# Tuning a minibinder against a Kribbella DUF4265 protein

The target is a DUF4265 domain-containing protein from Kribbella, possibly just one domain of it.

Target sequence: MSVLVHAEPVRRSAADWIARIALEPFGFDGQWEQVWLRRREGDLAELCCIPLLAYGVALGDVVRLSGDGSTVLGVVERSGRHVFRALLTVERTEEVAEIRAEIEAMCARAGLLLEWTDGRFVGIDIPPDADVSGLAGLVEARRLEWEWSSTLPFEAPRLRRWWRRR

Starting design, a 69-residue minibinder: NKDGRNQIPFSFEDLKEFKGLEDEELSYEELHELFASYVAELAKEIGVDPEDVELEFDEEKETFIAYIP

A model of the two together, with the target as the first chain:
Amino acid sequence: MSVLVHAEPVRRSAADWIARIALEPFGFDGQWEQVWLRRREGDLAELCCIPLLAYGVALGDVVRLSGDGSTVLGVVERSGRHVFRALLTVERTEEVAEIRAEIEAMCARAGLLLEWTDGRFVGIDIPPDADVSGLAGLVEARRLEWEWSSTLPFEAPRLRRWWRRR
Amino acid sequence: NKDGRNQIPFSFEDLKEFKGLEDEELSYEELHELFASYVAELAKEIGVDPEDVELEFDEEKETFIAYIP
């Protein structure tokens, strides 16, 4: 896949700009993540979607744009939020749907925002000091493949290998 | 945000890099087709009718701009 598109960014109504994050630094040669942004002063913009492949960036982060506004150069100010990402590896479609419903119910109870892609991959926005006990329990019970992606340095991500095969 | 639409800039350089055509000599018309194709595909993915997307060219920055309603 040459570009990941956020079809339903969690803060679409706040967004007024679309740019791209190059994914080569994260091991995805020739790939991009298209992100939704709200322009700030000058060449700054605030992220309006939950990053799904890029690392070191989270919802609400302030980023610097290239001179033409086409690409994201880096993070200037962190929002304090984190991103938890998970992959559903079960084979049966019925089980995928069951786990998706559990994740969505847990997020709804905890007031957490999420974005899905490819039916099986989810990014969850974690505000500062959010209660993630329900998420921890679900990860264990369902043996999800998972990662924290908003901080650097990060562990070598297992989810990156799955995405590269697509 | 000029009128509630999202803007999608794509400079000539970035568009060529995005398409893997950095070494190609492309005309304005060829670059415009690449951009229009990208915008149409994006519009479909986010549930927007491609005919509702306005395309524009910023000559000073050599950058195409699309406006997504």

The target's site includes strand residues Val3, Val5, Asp16, Trp17, Ile18, Arg20, Trp32, Gln34 and Trp36, along with a loop at Asp68, Gly69 and Ser70. The binder pairs its first strand with the target's backbone at Asp16 and Ile18, and rests two helices on the neighboring surface.

All structures and binding effects here are predicted by computer, not measured in a lab. Each mutant is built on and compared with the best design so far, which I call the reference.

## The second helix and the N-terminal region

E45F replaces a glutamate in the binder's second helix that lies against target Val5. The E45F variant is predicted to bind the target far worse, and no reliable bound structure emerges. A ring beside a valine sounds reasonable, but this spot may suit a flexible, polar side chain better than a rigid aromatic one.

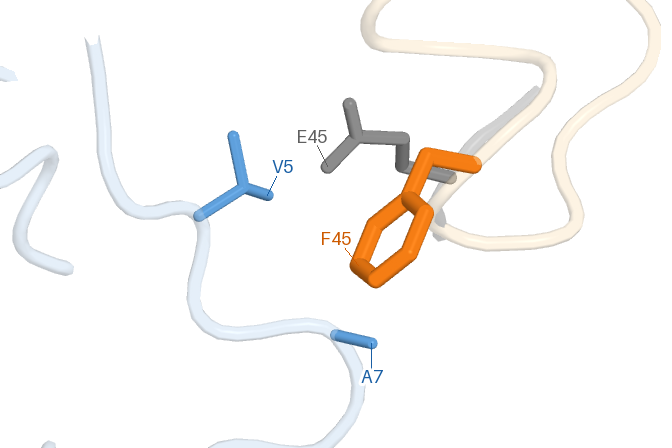
E45F laid onto the reference pose near target Val5 and Ala7, with the old side chain gray, the new one orange and target residues blue. The close-ups each come from a single predicted structure, whose polar contacts are dashed; a bond that most other predictions lack is treated as absent in the text.

R5H changes a binder loop residue that only grazes target Asp16. Scoring R5H suggests essentially unchanged binding. Histidine grazes Asp16 too, so the arginine's charge probably contributes little. The reference keeps Arg5.

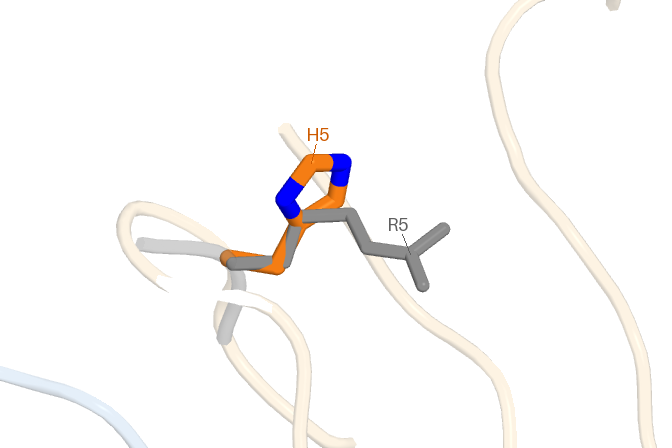
R5H, with no target residue close enough to be drawn.

The next mutant combines N1S, P9K, F10L and E45D. Binder Asn1 touches target Asp16, Phe10 lies on Arg20 and Glu45 on Val5, while Pro9 sits against Trp17 and Gly69 and makes backbone hydrogen bonds to Arg20 and Ser70. With these substitutions, predicted affinity falls sharply, and the model cannot place the binder with confidence. Swapping a rigid proline for a long, charged lysine is a plausible cause, but the four effects cannot be separated.

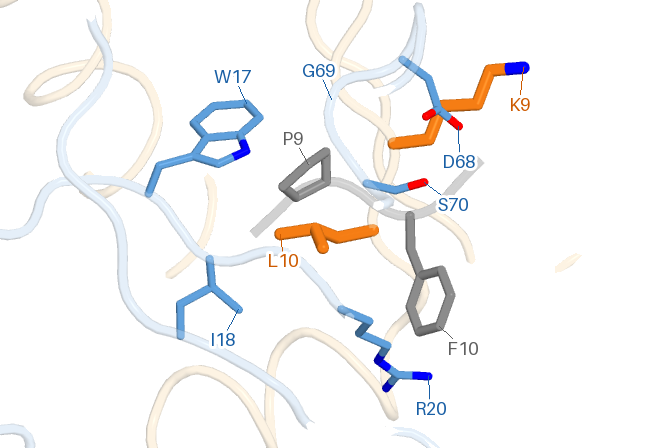
P9K and F10L near target Trp17, Ile18, Arg20, Asp68, Gly69 and Ser70.

## The first strand and first helix

I8L alters a binder strand residue that packs against target Ile18. The binder bearing I8L is predicted to engage the target far more tightly than the reference does, and it becomes the new reference. Leu8 still meets Ile18, and binder Ile68 now joins it there, although binder Glu17 leaves target Trp32 and Tyr38 loses its hydrogen bond to Arg20. Leucine branches one carbon farther from the backbone than isoleucine, which may let this hydrophobic patch fit together better.

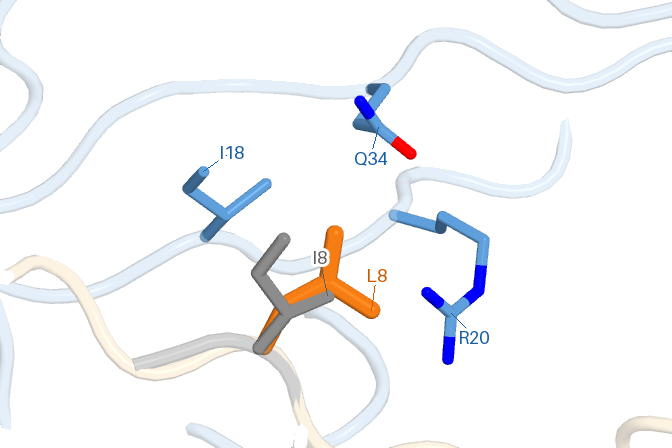
I8L near target Ile18, Arg20 and Gln34.

D14S replaces an aspartate in the binder's first helix that sits close to another negative charge, target Asp68. The prediction is that D14S makes a plainly tighter binder, so it is carried forward. Ser14 hydrogen bonds to target Asp68 and Ser70. Binder Ser11 gains a backbone hydrogen bond to Asp68 and Glu17 returns to Trp32, while Pro9 loses its bond to Ser70. The likely benefit is that a small hydroxyl both removes the repulsion and gives the carboxylate a partner.

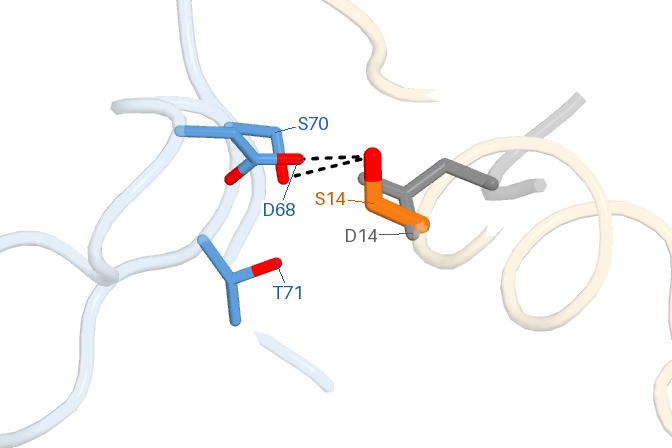
D14S near target Asp68, Ser70 and Thr71.

Q7L, S11A, S14F and F18V come together. Binder Gln7 pairs with the target backbone and leans on Trp17, both serines hydrogen bond to the Asp68 loop, and Phe18 covers Val3, Arg20 and Trp32. This variant is expected to bind far worse and has no dependable pose. It removes both hydroxyls facing Asp68, puts a ring beside that polar loop and shrinks a packing residue, any of which could contribute.

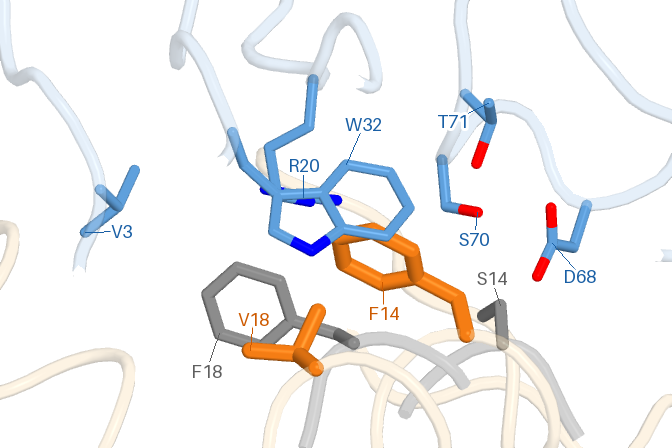
S14F and F18V laid onto the reference pose near target Val3, Arg20, Trp32, Asp68, Ser70 and Thr71.

Another mutant combines F10M, F18L, L31A and Y38F. Binder Phe10 rests on target Arg20 and Ser70, Phe18 on Val3, Arg20 and Trp32, and Tyr38 hydrogen bonds to Gln34. Leu31 has no consistent target contact. Scoring this set suggests plainly better binding, and all four substitutions enter the reference.

Leu18 keeps Arg20 and Trp32, Met10 only brushes Arg20, Asp68 and Ser70, Phe38 just reaches Val3, and Ala31 stays off the target. Binder Pro9 now packs against Asp68 and Ser70 but loses its bond to Arg20, and Ile68 leaves Ile18. Slimmer hydrophobic side chains may let the strand settle against the target loop, though no single substitution can take the credit.

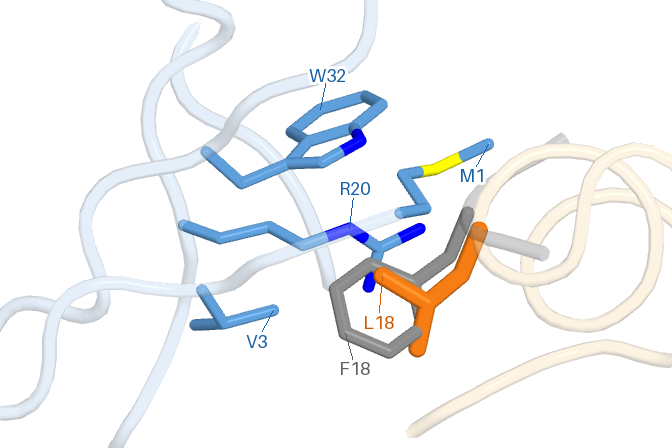
F18L near target Met1, Val3, Arg20 and Trp32.

## Around target Asp68 and Trp32

S11V changes a binder serine that packs against target Asp68 and hydrogen bonds to it through both side chain and backbone. With S11V, computed affinity falls steeply, so Ser11 stays. Valine still touches Asp68, but the hydrogen bonds are gone. A carboxylate pressed against a nonpolar group without its donor is probably costly.

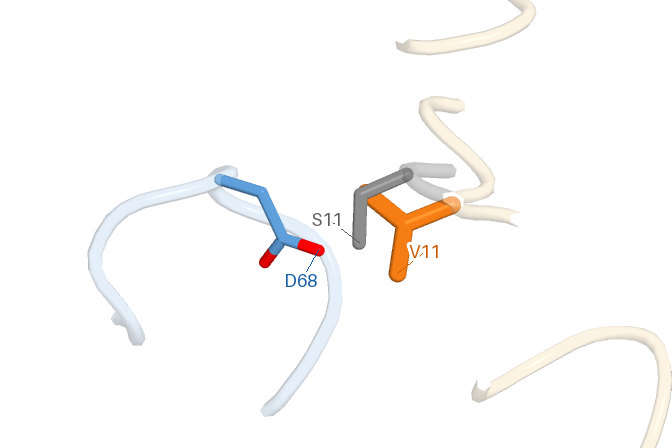
S11V beside target Asp68.

E17Q neutralizes a glutamate in the binder's first helix that lies on target Trp32. The binder bearing E17Q is modelled to engage the target less tightly than the reference does, a clear drop that leaves Glu17 in place. Glutamine keeps the Trp32 contact. Binder Leu18 leaves Arg20, while Met10 packs on Arg20 and Ile68 on Ile18. These shifts don't explain the loss well, though the negative charge may be useful with target Arg20 nearby.

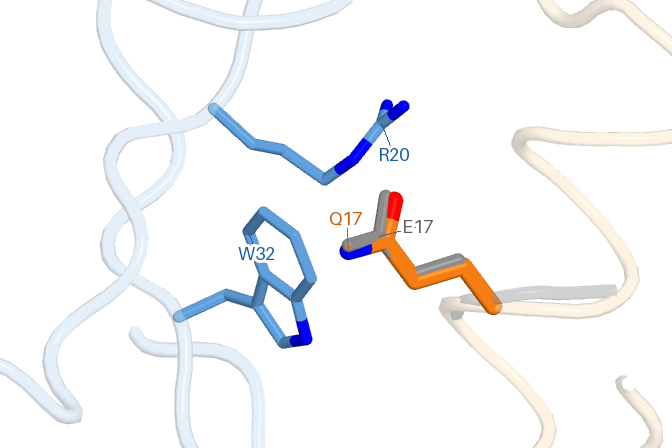
E17Q near target Arg20 and Trp32.

## Around target Trp36 and the paired strands

I46W enlarges a residue in the binder's second helix that touches target Trp36. By prediction, I46W leaves the binder neither tighter nor looser, and it is not kept. The tryptophan reaches target Val5, Ile18, Gln34 and Trp36, and hydrogen bonds to Gln34 and the His6 backbone. Binder Met10 and Ile68 also pick up contacts, but Leu42 loses Val5 and Gln34. The big ring may largely be taking over surface that its neighbor already covered.

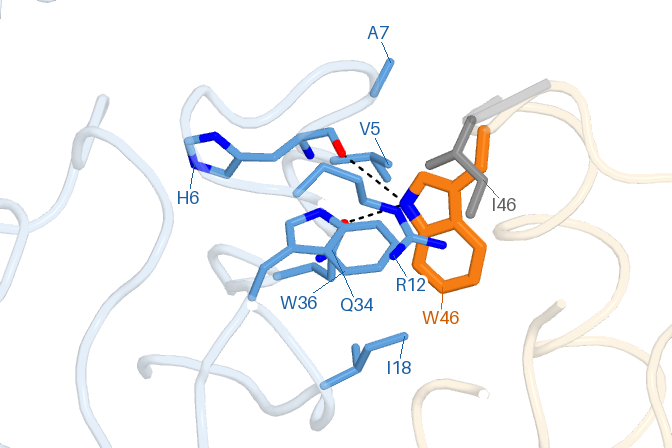
I46W near target Val5, His6, Ala7, Arg12, Ile18, Gln34 and Trp36.

N6Y, M10F, L18Q and F38R are tested together. Binder Asn6 nestles among target Ala15, Asp16, Ile18 and Trp36 and hydrogen bonds to the backbone of Asp16 and Trp17. Leu18 lies on Arg20 and Trp32, Met10 brushes Arg20 and the Asp68 loop, and Phe38 grazes Val3. The variant is predicted to bind far worse, with no trustworthy placement on the target. Tyrosine may crowd the space Asn6 occupies, and polar residues at 18 and 38 may disrupt packing, but the effects are entangled.

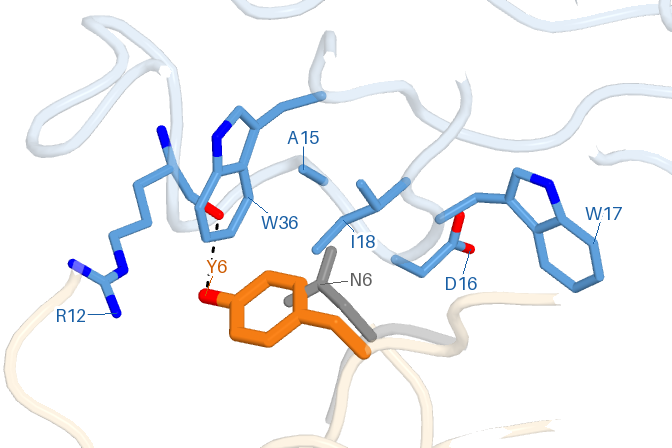
N6Y near target Arg12, Ala15, Asp16, Trp17, Ile18 and Trp36.

Q7I changes the binder residue whose backbone pairs with target Asp16 and Ile18 and whose side chain leans on Trp17. Scoring Q7I suggests about the same binding, so Gln7 remains. Isoleucine preserves all of these contacts. The main chain probably does most of the work here.

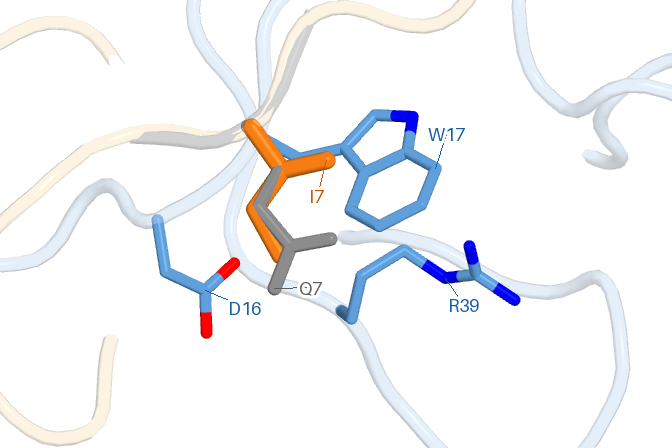
Q7I near target Asp16, Trp17 and Arg39.

## Contacts at target Val5, Arg20 and Asp16

E45Q takes the charge off the binder glutamate resting on target Val5. With E45Q, predicted affinity stays about where it was, and the reference is unchanged. Glutamine lies on Val5 just as glutamate does. Read alongside E45F, this suggests that shape or polarity matters more here than charge.

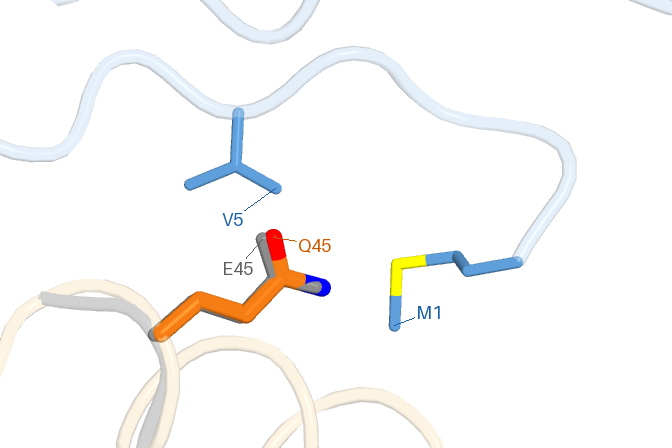
E45Q near target Met1 and Val5.

M10Q replaces the binder methionine that only lightly touches target Arg20, Asp68 and Ser70. The binder bearing M10Q is expected to engage the target far less tightly than the reference does, so Met10 stays. Glutamine makes no lasting target contact and the pose shifts, with binder Ser14 losing its bond to Ser70 and Leu42 leaving Gln34. Since both phenylalanine and methionine support the bound pose, a hydrophobic residue here may help hold the binder's own structure in position.

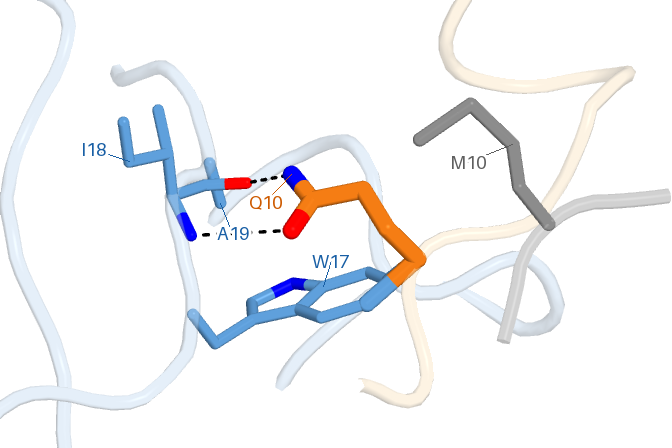
M10Q near target Trp17, Ile18 and Ala19, with the old binder laid onto the new pose.

N1R changes the binder's first residue, which by now hardly reaches target Asp16. In the model, N1R makes the binder neither tighter nor looser, and it is not adopted. Arginine forms no stable contact despite its complementary charge, perhaps because the terminus is too mobile.

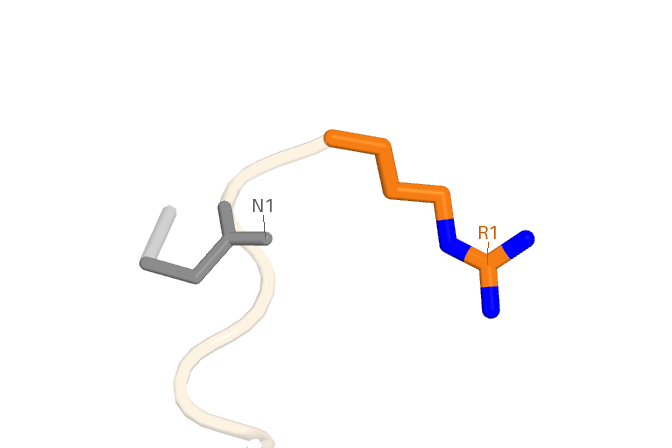
N1R with the old binder laid onto the new pose and no target residue close enough to be drawn.

N6T replaces the binder asparagine that bonds to the target backbone at Asp16 and Trp17 and packs against Ala15, Asp16, Ile18 and Trp36. The N6T variant is predicted to bind about as well, and Asn6 is retained. Threonine hydrogen bonds instead to target Arg12 and the Ala15 backbone, while packing against Asp16, Trp17, Ile18 and Trp36. One compact polar arrangement seems to stand in for another.

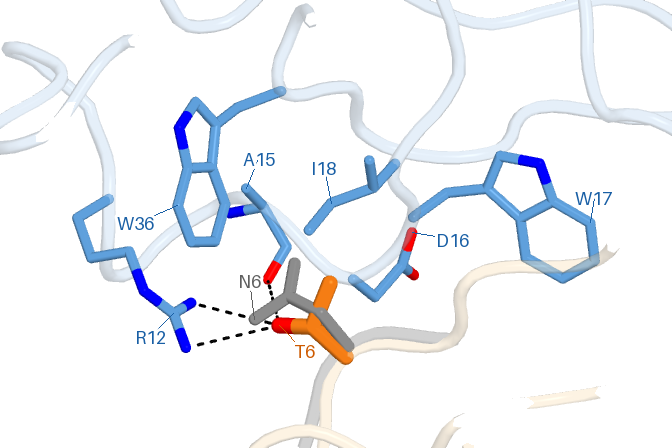
N6T near target Arg12, Ala15, Asp16, Trp17, Ile18 and Trp36.

## What this target wants from a binder

The best design carries I8L, F10M, D14S, F18L, L31A and Y38F. It is predicted to bind far better than the start, with a confidently modelled interface.

Final sequence: NKDGRNQLPMSFESLKELKGLEDEELSYEEAHELFASFVAELAKEIGVDPEDVELEFDEEKETFIAYIP

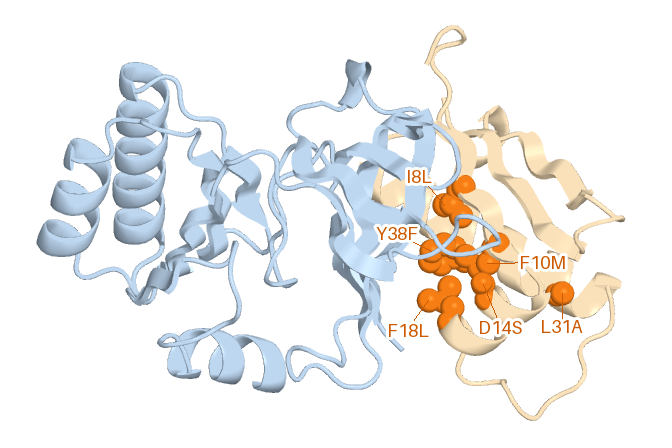
The final complex, with the target pale blue, the binder pale orange and side chains that differ from the start as orange spheres.

The predictions favor a binder strand paired with the target backbone at Asp16 and Ile18. On that strand, position 6 suits a compact polar residue, position 7 accepts glutamine or isoleucine, and position 8 prefers leucine to isoleucine against target Ile18. Pro9 fits between target Trp17 and the Asp68 loop, though it is never tested alone, and position 10 appears to need a hydrophobic side chain.

Facing target Asp68 and Ser70, the models favor small hydrogen-bond donors, namely serines at binder positions 11 and 14. Over target Trp32 and Arg20, they favor glutamate at 17 and accommodate leucine at 18. Binder Leu42 and Ile46 cover target Val5, Gln34 and Trp36, with glutamate or glutamine at 45 alongside.

The predictions argue against a negative charge beside target Asp68, valine at binder position 11, glutamine at 10 or 17, and phenylalanine at 45. Tryptophan at 46 and the individual substitutions tried in the N-terminal loop bring no predicted gain.